The target was a YNCE-like beta-propeller domain-containing protein from Pseudomonadota.

Target sequence: MQVGFSPNGAEVYVSLRDENKLAVIDTKSRKVTSRIAVGAGPIQVHATPDKRLVLVANQGTEAVPGDTVSVIDAASRTVVKTIRTGPEAHGIAVDDQGRLAFVTNVHADSLSVVDLWTLDVLATVPVGDGPNGVTYSR

Starting nanobody, numbered sequentially along the chain: QVQLQESGGGLVQAGGSLRLSCKASGITVSDYLMTWYRQAPGKERELVALITELGRTYTVDSVKGRFTISRDNVQNTVYLEMNNLKPEDTAVYYCNARNRQSGPQYWGQGTQVTVSS

All structures and binding outcomes here were computed rather than measured.

Note on Y58→N: predicted binding fell sharply. In the starting design, the ring of Y58 in CDR2 lay against target F102, a hydrophobic strand residue. The mutant could not be placed reliably on the target. Asparagine is short and polar, so it probably could not replace that ring-to-ring packing. The starting design remained the incumbent.

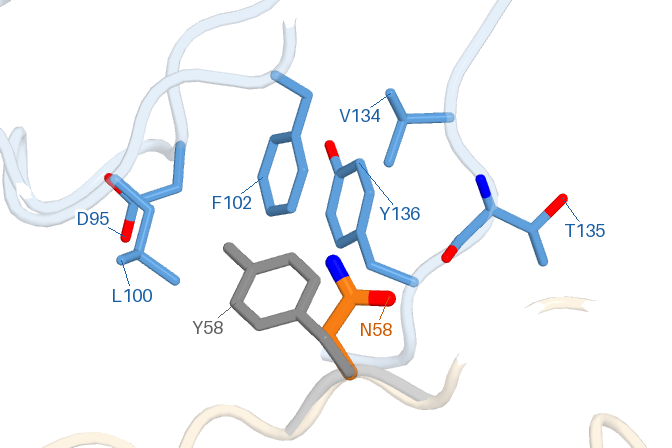
Y58→N overlaid on the earlier pose near target L100, F102 and Y136, with the old side chain gray, the new one orange and target residues blue. In every panel, a dashed line is a polar contact in that particular model; the text follows the consensus of the predictions, so the two can differ.

Incorporating Y58→H + R98→H + R100→I greatly reduced modelled affinity. Besides the ring at 58, this replaced two CDR3 residues: R98, which formed salt bridges with target D115 and D120, and R100, which rested on target W117. No dependable pose emerged. A shorter, mostly neutral histidine seemed a poor partner for two aspartates, but the three mutations could not be judged separately.

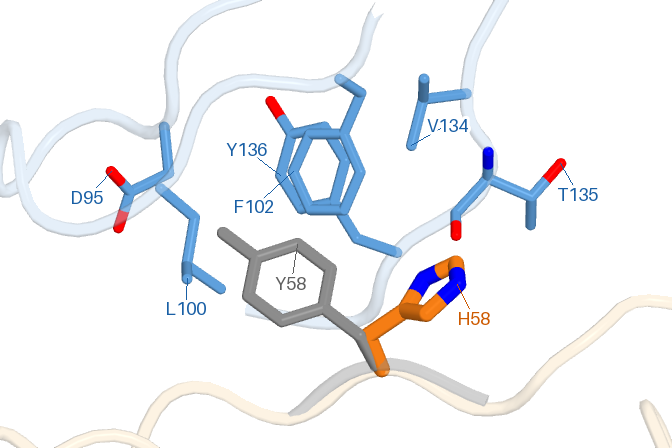
Y58→H superimposed on the earlier pose, beside target L100, F102 and V134.

Once L54→G + T57→I + Y58→F was introduced, the predicted interaction strengthened, and this mutant became the incumbent. Where tyrosine had packed against target F102, F58 also reached target L111, V113 and V134. Removing the hydroxyl plausibly let the ring settle further into this hydrophobic patch.

The other two CDR2 mutations gave up contacts. G54 only grazed target Q97, which leucine had leaned on, and I57 lacked threonine's hydrogen bonds to target S137 in this model. Binder E53 and K64 also lost their packing against target R99 and T135, respectively. The gain belonged to the set, since none of its mutations was tried alone.

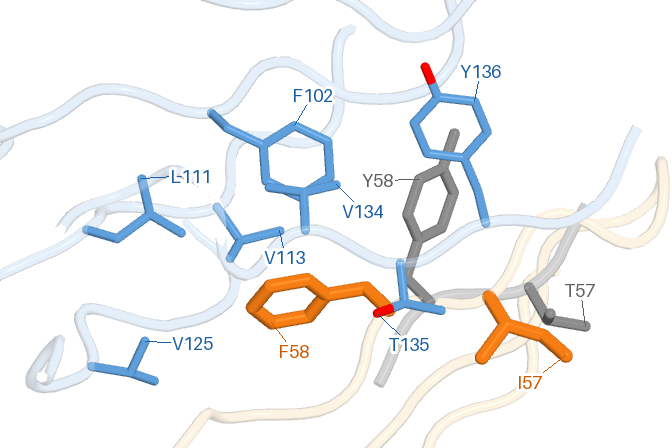
Y58→F and T57→I with target F102, L111, V113, V134 and Y136.

Note on L33→F + T52→I + R100→K: computed binding dropped far below the incumbent's. L33 in CDR1 had lain against target R99, T52 in CDR2 against target L100, and R100 against target W117. The bulkier residues at 33 and 52 may have crowded that stretch of the target, but without a trustworthy pose the cause stayed open.

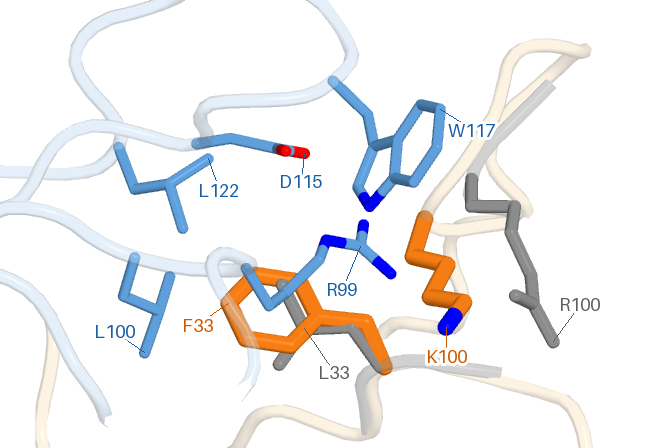
L33→F and R100→K placed on the earlier pose, with target R99, L100 and W117.

Incorporating L50→F + R98→A was predicted to cut affinity severely. L50 in CDR2 had met target L100, while R98 had paired with target D115 and D120, hydrogen-bonded to target T118 and lain along target L122. The mutant found no convincing placement. Alanine has neither the charge nor the reach for those bonds, although the larger ring at 50 could also have contributed.

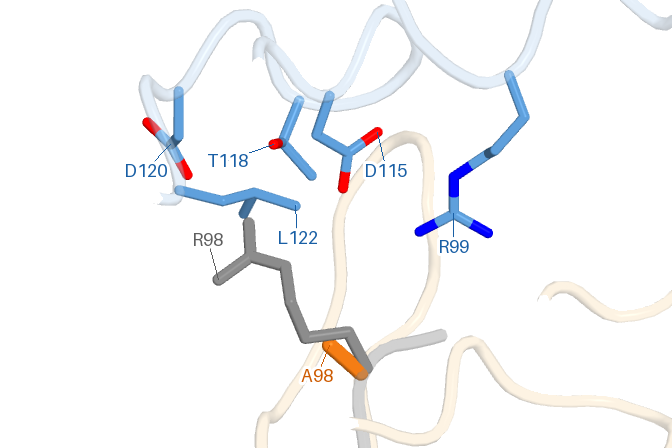
R98→A overlaid on the earlier pose among target D115, T118, D120 and L122.

With N99→G in place, the modelled interaction grew stronger, and the mutation was carried forward. This CDR3 asparagine had only brushed target R99, and glycine made similarly faint contact with target R99, W117 and T118. The contacts did not explain the gain. Glycine's backbone freedom may have eased the loop's shape between binder R98 and R100.

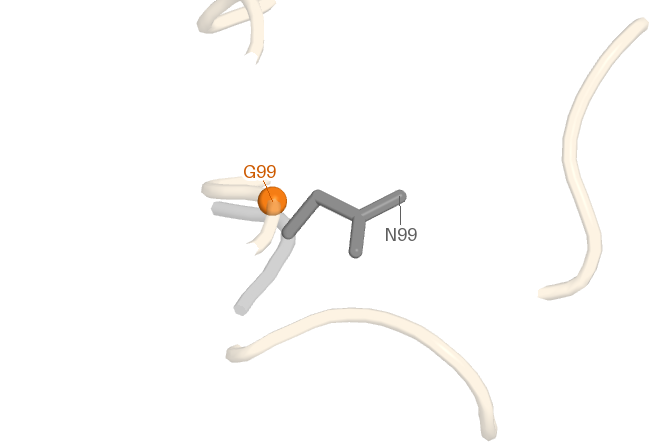
N99→G, with no target residue near enough to be drawn.

Note on R100→V: expected binding stayed about level, so the incumbent kept arginine. Valine sat against target W117 as arginine had. This suggested that the tryptophan needed only some aliphatic surface from this CDR3 position, and that the positive charge added little.

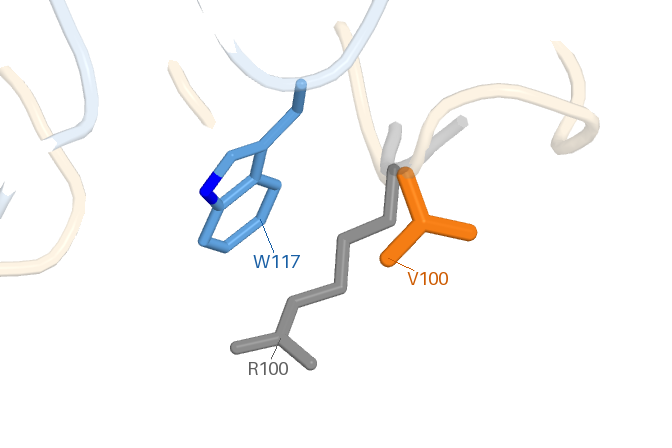
R100→V next to target W117.

Incorporating R98→M lowered predicted affinity by a wide margin. Methionine preserved the packing against target L122 but lost the salt bridges to target D115 and D120 and the hydrogen bond to target T118. It also removed a positive charge close to target R99, which evidently did not compensate. Because this single mutation kept a long, flexible side chain, it pointed to the charged, hydrogen-bonding tip as the part that mattered.

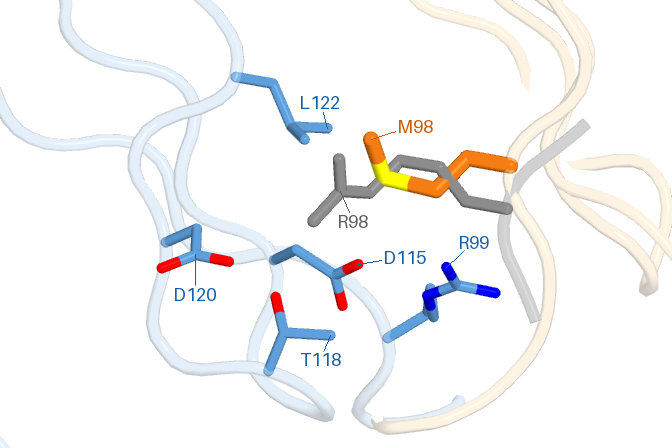
R98→M with target R99, D115, T118, D120 and L122.

After Q101→R was introduced, the computed interaction persisted essentially unaltered, and the mutation was not kept. Both glutamine and arginine merely skimmed target W117 and T118. This CDR3 position appeared to lie at the rim of the interface, where the added charge found no partner.

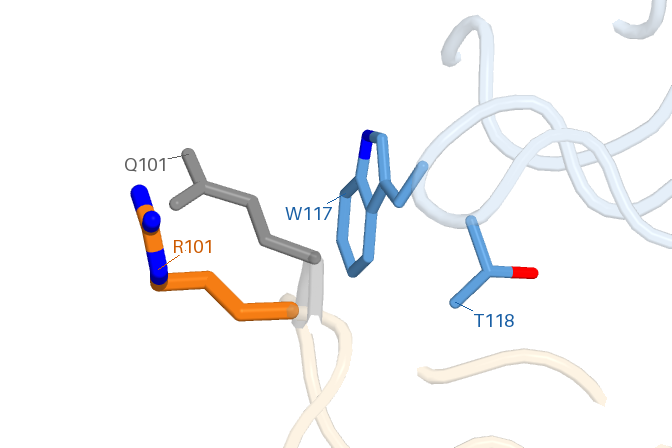
Q101→R beside target W117 and T118.

Note on L50→V: predicted binding hardly moved, and leucine stayed in the incumbent. The shorter valine largely withdrew from target L100, while binder L33 gained packing against that same residue. One aliphatic side chain may have covered for the other.

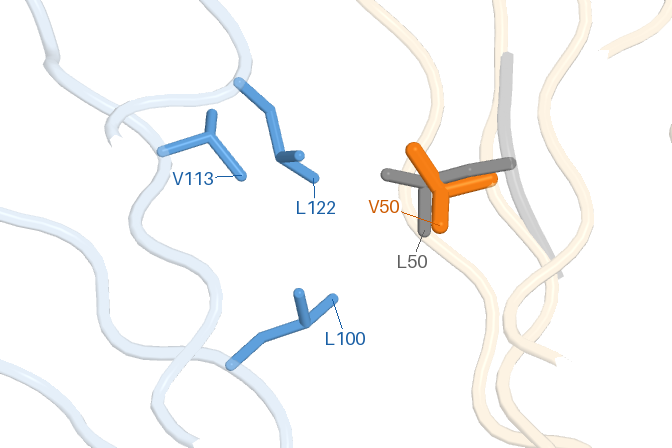
L50→V with target L100, V113 and L122.

Incorporating E53→L + F58→M + G99→Y brought a large loss of modelled affinity. E53 in CDR2 had formed a salt bridge with target R99, F58 had nestled among target F102, L111 and V113, and G99 had made only glancing contacts. No reliable complex was obtained. Losing the acid, exchanging a flat ring for a flexible chain and adding bulk to CDR3 were all plausible causes.

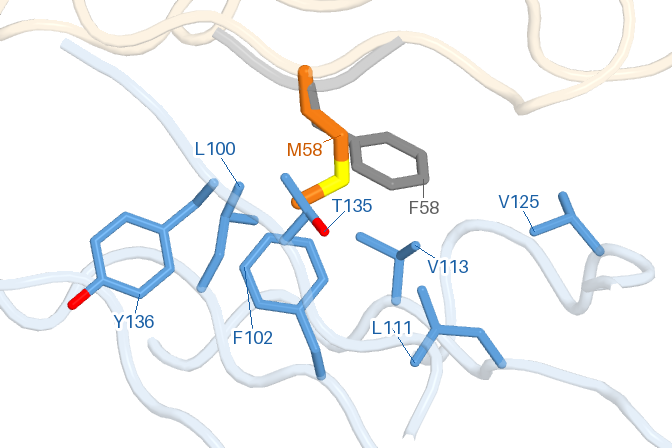
F58→M superimposed on the earlier pose, near target F102, L111 and V113.

Once G54→K + F58→S went in, the predicted interaction weakened drastically. G54 had scarcely reached target Q97, whereas F58 had covered the hydrophobic patch around target F102. The mutant's placement was uncertain. A small, polar serine would probably leave that patch unfilled, in line with the asparagine result, though a penalty from lysine could not be excluded.

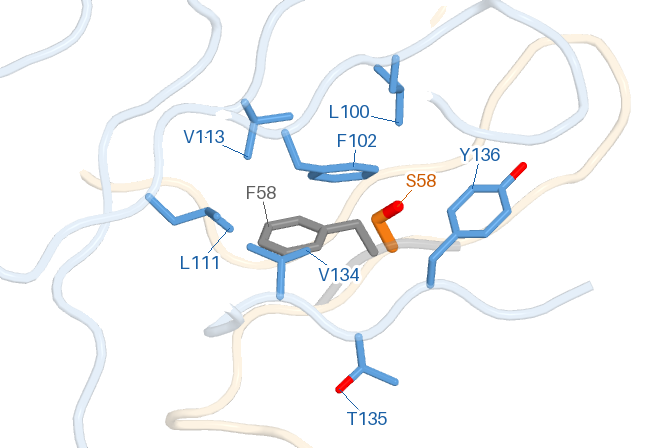
F58→S with target L100, F102, L111 and V113.

Note on R56→T + R98→K: computed binding went up, and this mutant took over as the incumbent. R56 in CDR2 had formed a salt bridge with target D96, but had also pressed against the like-charged target R138. Threonine gave up both contacts, hydrogen-bonding to target D95 and packing against target D95 and Y136 instead.

K98 retained the salt bridges to target D115 and D120, the hydrogen bond to target T118 and the contact with target L122. It added packing against target T118 and a backbone hydrogen bond to target R99, whose charge was no longer close to its own. Relief of repulsion at either position may have helped, but their contributions were not separated.

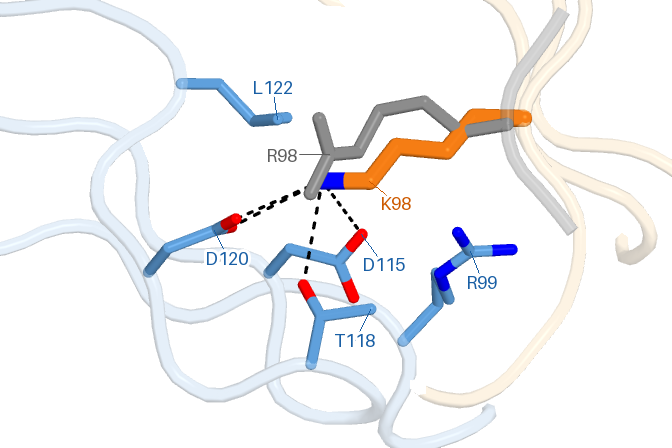
R98→K among target R99, D115, T118, D120 and L122.

Incorporating T56→Q + F58→G + K98→T was expected to reduce affinity steeply. The mutant, which had no credible pose, replaced the threonine bonded to target D95, the ring on the target's hydrophobic patch and the lysine bridging target D115 and D120. Earlier single mutants made the losses at 58 and 98 likely causes, while the effect of glutamine remained unknown.

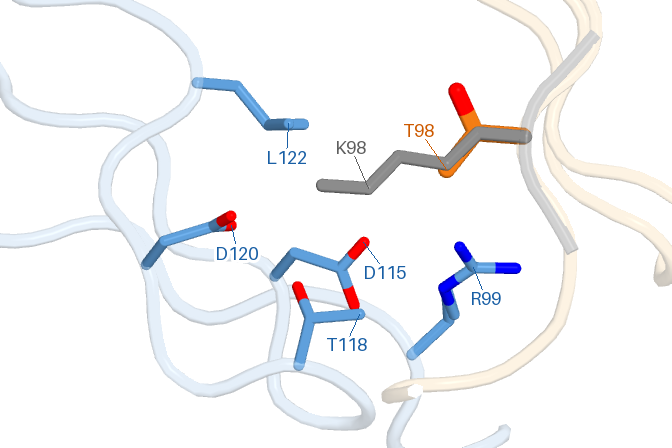
K98→T placed on the earlier pose, with target D115, T118, D120 and L122.

When L50→P + I57→L was introduced, the modelled interaction remained much the same, and the incumbent stood. Proline still met target L100, now joined there by binder L33. In the incumbent, I57 showed the backbone-to-backbone hydrogen bond with target S137 first seen for T57, whereas L57 made no lasting target contact. That bond seemed dispensable, at least in this combination.

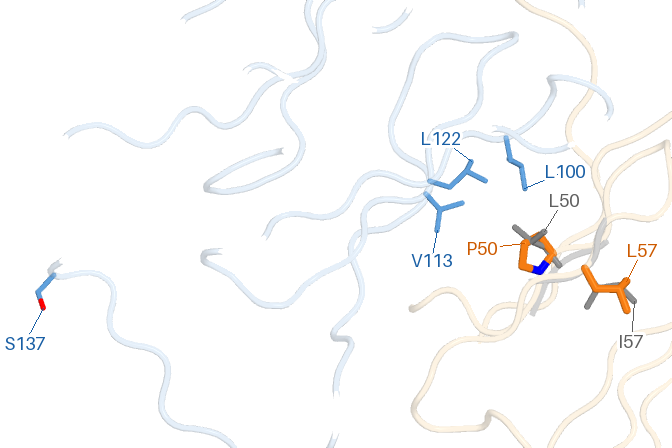
L50→P and I57→L with target L100, V113, L122 and S137.

The best design overall carried L54→G + R56→T + T57→I + Y58→F + R98→K + N99→G and was predicted to bind far better than the starting nanobody.

Final sequence: QVQLQESGGGLVQAGGSLRLSCKASGITVSDYLMTWYRQAPGKERELVALITEGGTIFTVDSVKGRFTISRDNVQNTVYLEMNNLKPEDTAVYYCNAKGRQSGPQYWGQGTQVTVSS

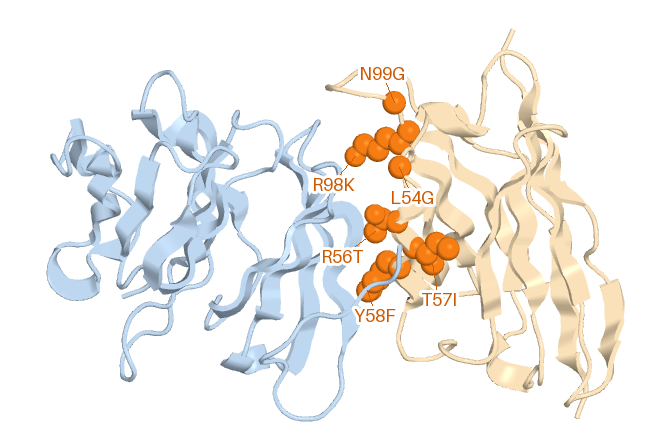
The whole final complex, with the target pale blue, the binder pale orange and side chains that differ from the start as orange spheres.

The predictions favored a binder with two main anchors. One was an aromatic ring at 58, phenylalanine in the best design, set against target F102, L111 and V113. The other was a long, positively charged side chain at 98, lysine in the best design, reaching target D115, D120 and T118. Around these, they favored glycine at 99 and, as parts of combined mutations, glycine at 54 and a small, neutral threonine at 56 facing target D95.

Supporting contacts were more forgiving. Target L100 accepted leucine, valine or proline at binder position 50, target W117 accepted arginine or valine at 100, and binder positions 57 and 101 tolerated the changes tried. Binder L33, T52 and E53 gathered around target R99 and were replaced only in combinations that fared badly, so keeping them was the cautious reading. The clearest things to avoid for predicted binding were a small or polar residue in place of the ring at 58 and the loss of the positive charge at 98.